The target was a Helicobacter protein annotated as a beta-lactamase, possibly a single domain of it. Its binding site was a mostly helical surface with an adjoining loop, where nonpolar side chains lay among several acidic ones.

Target sequence: MQHLIKGNIKQALYLFNKSCESGDYAACYELGVLYSKGEKVQKDHHKSMNYYENACNGGIFSACNNLGVMFSEGTGVRQDYLRSLELYDKACHNGNADACNNLGVMFENGYVSEKRDYVQAGLYYTDACMGKSAKGCYNLGFLVFHGKGTKRDMEVGMEYFGLSCDFGFQEGCNRYKELTLKQLALSRYR

Starting 63-residue minibinder: MTPEERRRFIAYLFHRVLKRFQNNLDADPDASPEDKARVEALLAAFERSYPDIDLEALLDEFA

This is the structural model for those sequences.
């Protein structure tokens, strides 16, 4: 698509919408993102939700994840953890690593049940980290470092923070550095 | 660390954590069959991603 949105937004939206209606679900996803951000168009969470739903039903699993975030946060919709869970589950089991991380967060915080479930959270974070979710690696590192849902292993936990850093999450870098400096200080006194 | 040494270390990290979750679930009389099946599926997918590495030997190598 060589058409510039800047100078002809209405025609570009028309063409994207026709593509979406004809089964180009990637176009549906891009329209969902467009209305979510409000760049070049007025922000419209209701339109964003409808385009994400169409894209998600068409197998664009990033759309399922984004729609799940909207329901989890109540962005332009009534907050609904059950709906969010369904959407993240669909996205995660179809290879969306960020959705696997988001499922892990839901289980860790007890949003699905009345009780935190660190084993389920850890399994979803592991799946997310294997799929290169930087936040998934960070969250797994936290559980392993503190022994939540698994036996405590501070060395392995530190390495997951490092992997989170490598995948682009700054807080992973910060935690890895903090722990490396602590190890160096302890080594000096031994 | 060389890229291959780092790749082997990353494989070790994932194998070790998945085995620990599996052991926790196997030792838990209240563990659901769905949780056990999920860790088995993750292990199988992980093993398919590293077909050139003896994953059990990695546990000894980095122990």
């Amino acid at each position: 698509m060589q058409h510039l949105i800047k100078g002809n937004i209405k025609q570009a939206l028309y063409l994207f919408n026709k593509s979406c209606e004809s089964g180009d679900y990637a176009a549906c996803y891009e329209l969902g993102v467009l209305y979510s951000k409000g760049e070049k168009v007025q922000k419209d969470h209701h339109k964003s939700m409808n385009y994400y739903e169409n894209a998600c039903n068409g197998g664009i699993f990033s759309a399922c994840n984004n729609l799940g975030v909207m329901f989890s946060e109540g962005t332009g919709v009534r907050q609904d953890y059950l709906r969010s869970l369904e959407l993240y589950d669909k996205a995660c089991h179809n290879g969306n690593a960020d959705a696997c991380n988001n499922l892990g967060v839901m289980f860790e915080n007890g949003y699905v049940s009345e009780k935190r479930d660190y084993v389920q959270a850890g399994l979803y974070y592991t799946d997310a980290c294997m799929g290169k979710s930087a936040k998934g690696c960070y969250n797994l590192g936290f559980l392993v470092f503190h022994g939540k849902g698994t036996k405590r292993d501070m060395e392995v936990g530190m390495e997951y923070f490092g992997l989170s850093c490598d995948f682009g999450f700054q807080e992973g870098c910060n935690r890895y550095k903090e722990l490396t400096l602590k190890q160096l200080a302890l080594s000096r006194y031994r | 660390m060389t890229p291959e040494e780092r790749r082997r270390f990353i494989a070790y990290l994932f194998h070790r954590v998945l085995k620990r979750f599996q052991n926790n679930l196997d030792a838990d009389p209240d563990a659901s069959p769905e949780d056990k099946a999920r860790v088995e599926a993750l292990l199988a997918a992980f093993e398919r991603s590293y077909p050139d590495i003896d994953l059990e030997a990695l546990l000894d190598e980095f122990a």

All structures and binding effects described here came from calculation, with no experimental measurement. The binder's first helix carried I10, L13, F14, V17, L18 and F21 across target residues including L123, T126, L140, Y160 and L163. Its second helix met target Q120, L123, Y124 and D127. Throughout, residue numbers up to 63 refer to the binder and higher numbers to the target. Each design was made from, and compared with, the best one so far, called the working design.

Design 1 introduced R6K in the first helix, where arginine formed a salt bridge with target D166. Computed binding was essentially unchanged, and the starting sequence remained the working design. Lysine made the same salt bridge, suggesting that either positive side chain could serve here.

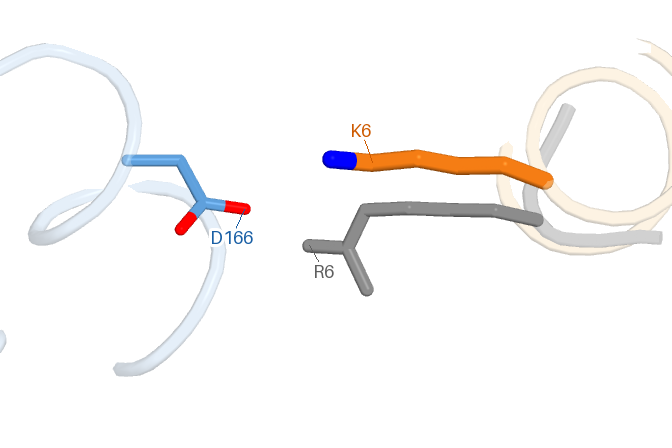
Binder replacement R6K beside target D166, with the old side chain in gray, the new one in orange and the target residue in blue. The close-ups each come from a single predicted structure, whose polar contacts are dashed; a bond that most other predictions lack is treated as absent in the text.

Design 2 combined L13Y and L42A. In the first helix, L13 lay against target V156, E159 and Y160, with a backbone hydrogen bond to Y160; in the second, L42 rested on L123 and D127. The pair was computed to be strongly unfavorable and was dropped. No reliable bound arrangement emerged. Crowding by tyrosine or loss of nonpolar surface with alanine could each have been responsible.

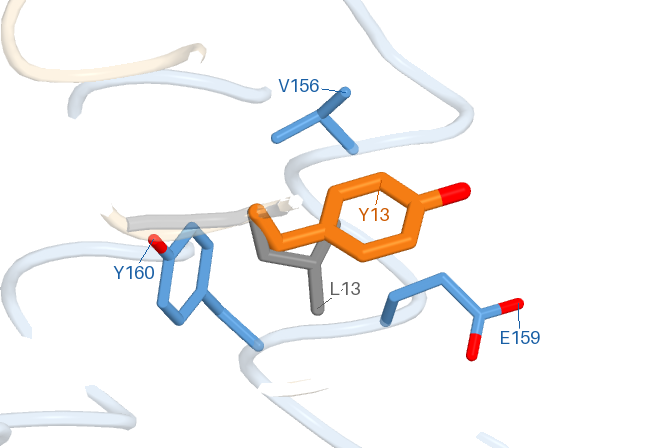
Binder replacement L13Y with target V156, E159 and Y160.

Design 3 carried R16T, replacing a first-helix arginine that formed a salt bridge with target D153 and touched V156. Computed binding went up sharply, and this became the working design. Threonine made no persistent contact with the target, so the contacts did not explain the gain. One possibility was that accommodating the long arginine cost more than its salt bridge returned.

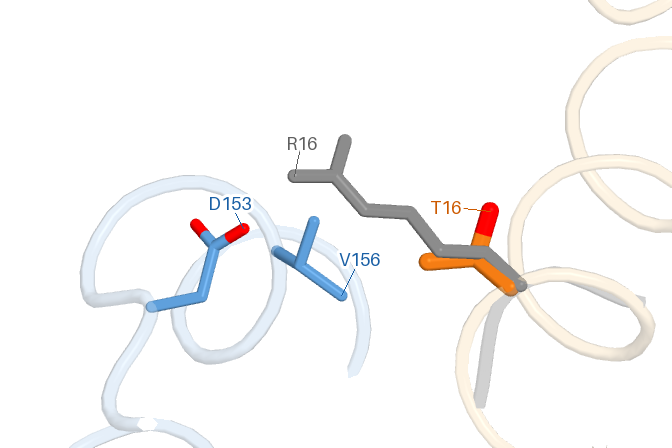
Binder replacement R16T with target D153 and V156.

In design 4, R6M exchanged the arginine paired with target D166 for an uncharged chain. It underperformed in silico, and arginine was retained. Methionine found no lasting partner on the target. Together with the tolerance of lysine, this pointed to positive charge as the useful property at position 6.

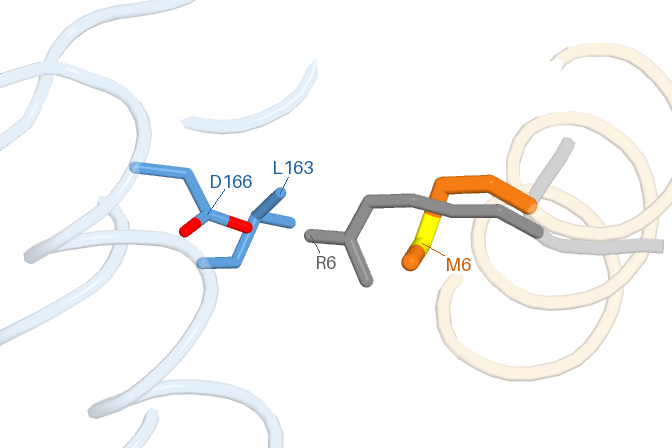
Binder replacement R6M with target L163 and D166.

Design 5 made two first-helix replacements, F9W and L18M, at residues resting on target E159 and T126, respectively. They were expected to reduce affinity and were not kept. Both new side chains held the same partners, and binder L42 and F46 gained contact with target M130. These contacts offered no clear reason for the decline, and neither replacement was tested alone.

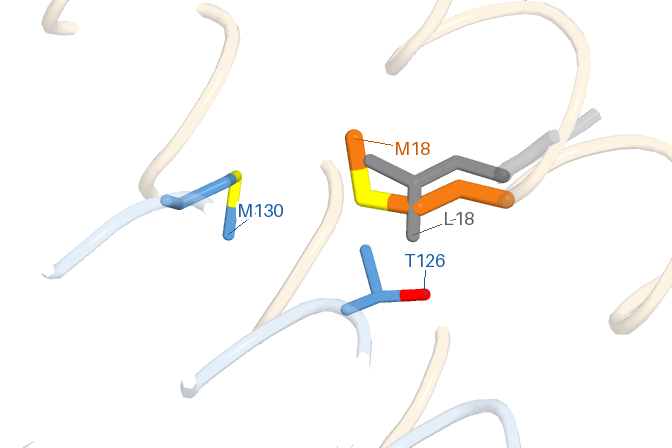
Binder replacement L18M with target T126 and M130.

Design 6 brought together R6K, F14Q and F21N. R6 paired with target D166, while F14 lay against C129, M130 and Y160 and shared a backbone hydrogen bond with Y160. Farther along the first helix, F21 covered V119, G122, L123 and T150. This design was expected to be a much weaker binder and was set aside. It could not be placed on the target with confidence. Since R6K alone had been neutral, the likely cause was exchanging one or both aromatic rings for polar amides, which suit nonpolar surfaces poorly.

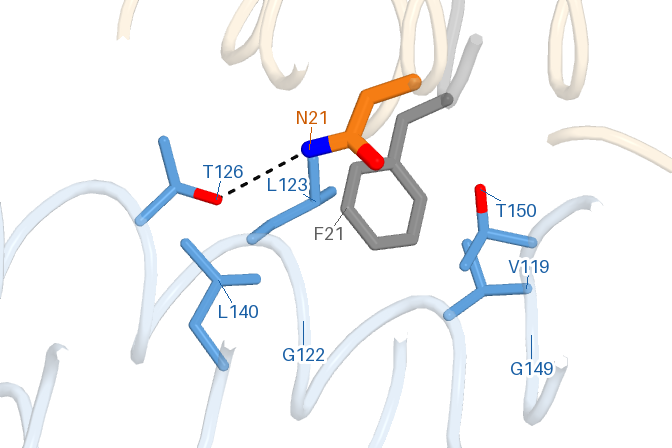
Binder replacement F21N with target V119, G122, L123, T150 and neighboring residues.

Design 7 tested R20Q in the first helix, where arginine lay against target D153 and formed a salt bridge with it. The replacement was expected to enhance affinity and entered the working design. Glutamine hydrogen-bonded to D153 instead. Elsewhere, binder R6, N24 and D35 gained packing against target D166, T150 and V119, respectively, while F21 lost its packing against V119 and D35 against Q120. A shorter, neutral polar residue may have fitted more easily beside the target loop.

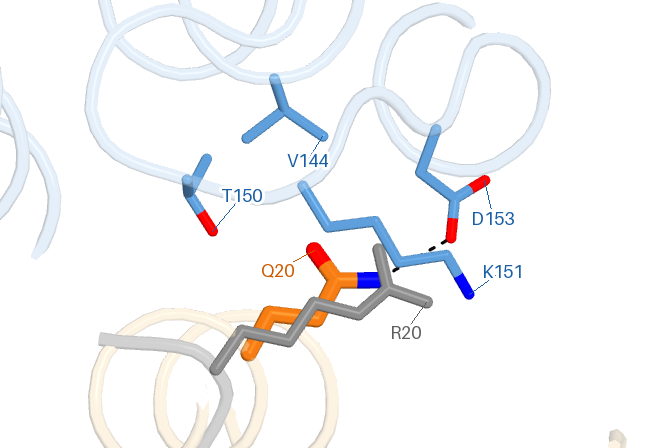
Binder replacement R20Q with target V144, T150, K151 and D153.

Design 8 altered the second helix with D35G and F46Y. D35 touched target V119 and hydrogen-bonded to Q120, but sat near the like-charged D117; F46 only grazed M130. Computed binding went down, and the pair was discarded. G35 scarcely reached Q120 and L123, and Y46 remained marginal at M130. Binder R38 gained a hydrogen bond to target H93, while Q20 lost its bond to D153. Glycine's flexibility and lost contacts may have outweighed any relief of repulsion, although tyrosine could also have contributed.

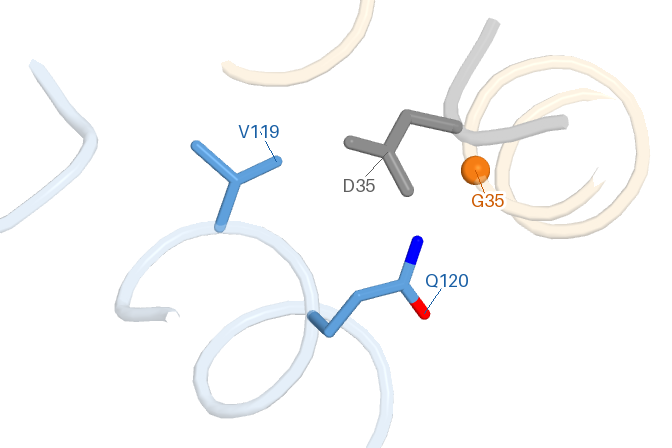
Binder replacement D35G with target V119 and Q120.

Design 9 made the single replacement L13F, at a leucine then lying against target E159 and Y160. It underperformed by a wide margin in silico, so leucine stayed. Phenylalanine preserved these contacts and the backbone hydrogen bond, and also reached V156. However, binder V17 lost contact with target L140, and Q20 switched its hydrogen bond from D153 to T150. The larger ring probably disturbed the seating of the helix.

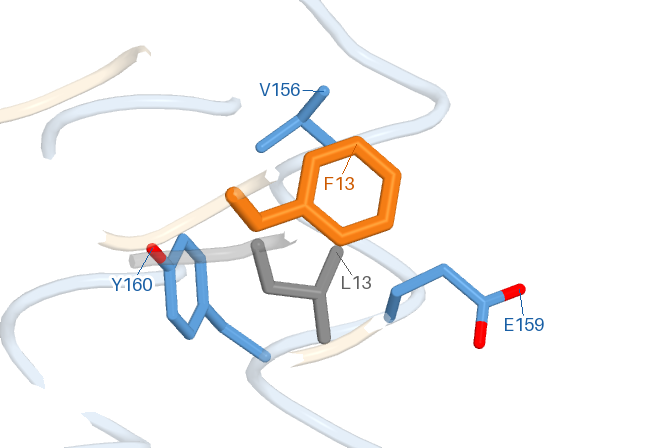
Binder replacement L13F with target V156, E159 and Y160.

Design 10 paired V39M with F46M in the second helix, where V39 rested on target L123 and F46 brushed M130. The pair was computed to be roughly neutral and was not adopted. M46 settled against M130, whereas M39 kept only a glancing contact with L123. A gain and a loss may have canceled, or both positions may simply have been tolerant.

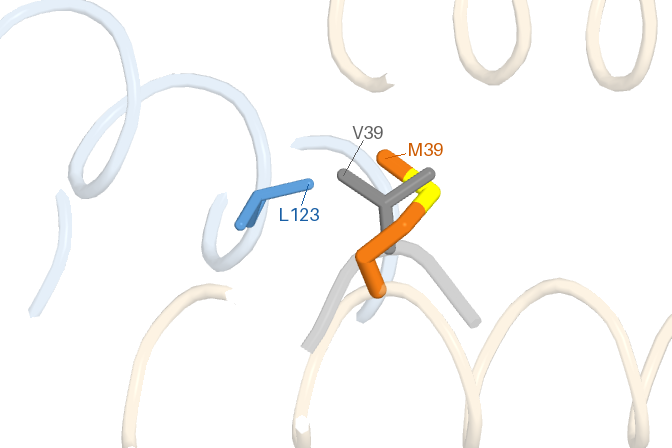
Binder replacement V39M with target L123.

Design 11 combined D35A and S49M. The aspartate contacted target V119 and Q120 close to acidic D117, while S49, farther along the second helix, had no stable partner. The combination was computed to be favorable and became the working design. A35 sat against Q120, M49 reached M130, and binder F21 regained V119. Alanine plausibly removed charge repulsion while supporting the helix better than glycine, and methionine added nonpolar contact, but their contributions could not be separated.

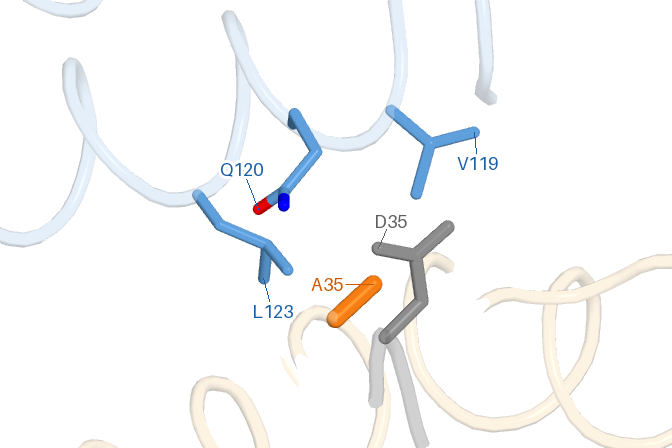
Binder replacement D35A with target V119, Q120 and L123.

Design 12 introduced L13V and A35V, where leucine met target E159 and Y160 and alanine met Q120. Computed binding went down steeply, and neither was carried forward. V13 held Y160 but no longer reached E159, while V35 still touched Q120. Valine's shorter reach at position 13, or the poor helix-forming tendency of its branched side chain at either site, might have accounted for the loss.

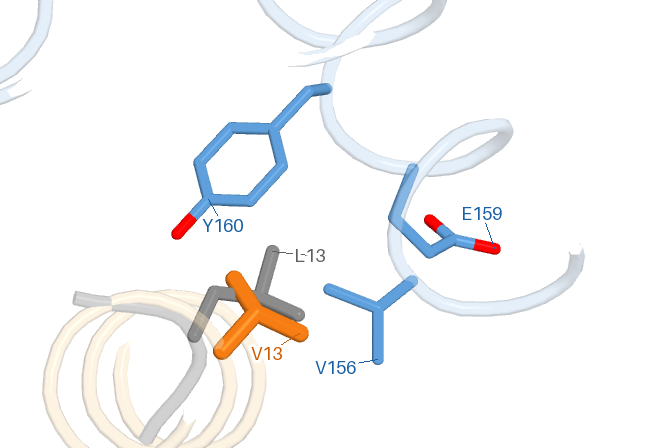
Binder replacement L13V with target V156, E159 and Y160.

Design 13 placed R6V and I10F near the start of the first helix. R6 at this stage only skimmed target D166, and I10 lay on L163. The result was expected to be a weaker binder, leaving the working design as it was. V6 made no sustained contact, F10 stayed on L163, and binder L13 lost contact with E159. Removal of the positive charge was a plausible cause, as with R6M, though the bulkier ring may have played a part.

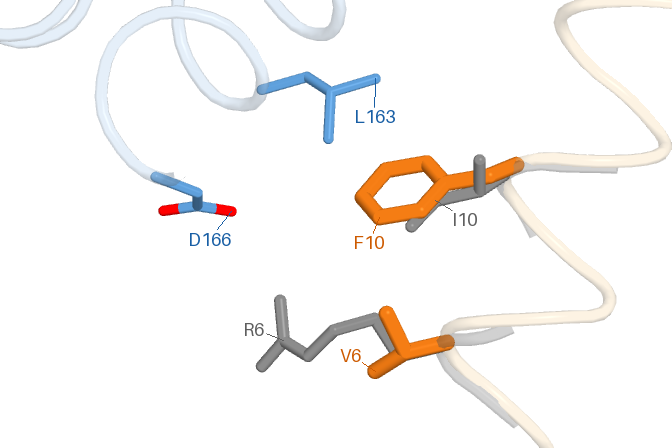
Binder replacements I10F and R6V with target L163 and D166.

Design 14 changed adjacent residues with L13E and F14W. Both originals contacted target Y160, with L13 also against E159 and F14 against C129 and M130. The pair was expected to reduce affinity greatly and was rejected. The modelled complex was too uncertain to assign contacts. Glutamate would have brought a negative charge close to E159, and tryptophan may have been too large for its space.

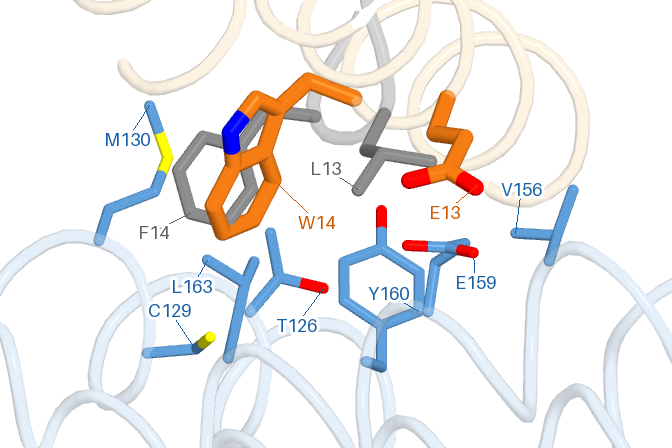
Binder replacements F14W and L13E with target residues including C129, M130, E159 and Y160.

Design 15 comprised N24L, A45K and F46A. In the first helix, N24 hydrogen-bonded to the backbone of target loop residue G149; in the second, A45 and F46 made only faint contact with M130. It outperformed the working design in silico and took its place. L24 rested on T150, K45 formed a salt bridge with D127 and lay against M130, and A46 remained peripheral. Binder Q20 traded its hydrogen bond to T150 for packing against K151. The new charge pair and the nonpolar loop contact were both credible contributors, but no replacement was isolated.

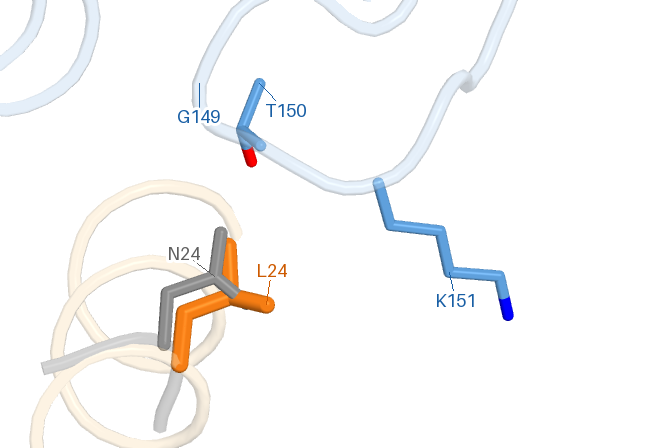
Binder replacement N24L with target G149, T150 and K151.

Design 16 tested M49L, where methionine lay against target M130. Predicted affinity stayed about level, and methionine was kept. Leucine made the same contact, suggesting that either nonpolar side chain could cover this patch.

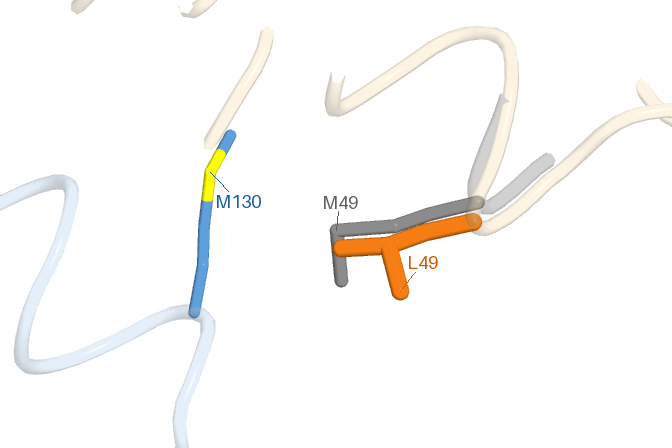
Binder replacement M49L with target M130.

Design 17 combined F21V and L42A. F21 spanned target V119, G122, L123 and T150, and L42 lay on L123 and D127. The pair was computed to be unfavorable and was not retained. V21 kept only T150, A42 merely grazed M130, and binder V17 shifted from L140 to V144. The smaller side chains probably left the surface around L123 less well covered, though the share of each was unresolved.

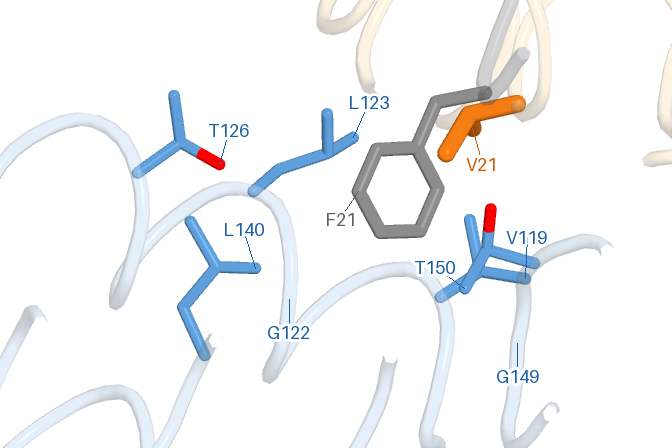
Binder replacement F21V with target V119, G122, L123, T150 and neighboring residues.

The best overall was design 15, which carried R16T, R20Q, N24L, D35A, A45K, F46A and S49M. It was expected to be a much stronger binder than the starting sequence, and its interface was predicted with confidence.

Its sequence was: MTPEERRRFIAYLFHTVLKQFQNLLDADPDASPEAKARVEALLAKAERMYPDIDLEALLDEFA

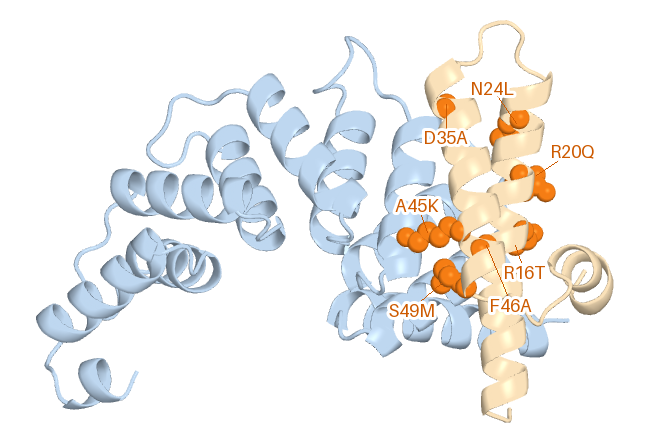
The whole final complex, with the target in pale blue, the binder in pale orange and the side chains that differ from the start as orange spheres.

Taken together, the predictions favored a nonpolar first-helix face, with L13, F14 and V17 around target Y160 and F21 over V119, G122, L123 and T150, supported by L42 from the second helix. The preference for leucine at position 13 was the clearest, whereas the evidence for F14, F21 and L42 came only from combined replacements, and V17 was never varied. Around this core, they favored a positive side chain at position 6 near target D166, but threonine at 16 and glutamine at 20 over arginine, despite the salt bridges that arginine made with D153.

As parts of combinations, the predictions also favored leucine at 24 against the target loop, alanine at 35 beside Q120, lysine at 45 opposite D127, and methionine at 49 on M130, where leucine served about equally well. Position 46 did not need a large side chain. The changes to avoid were an aromatic ring at 13 and loss of the charge at 6 and, less certainly, a shorter or acidic residue at 13, polar residues at 14 and 21, smaller side chains at 21 and 42, and glycine or valine at 35.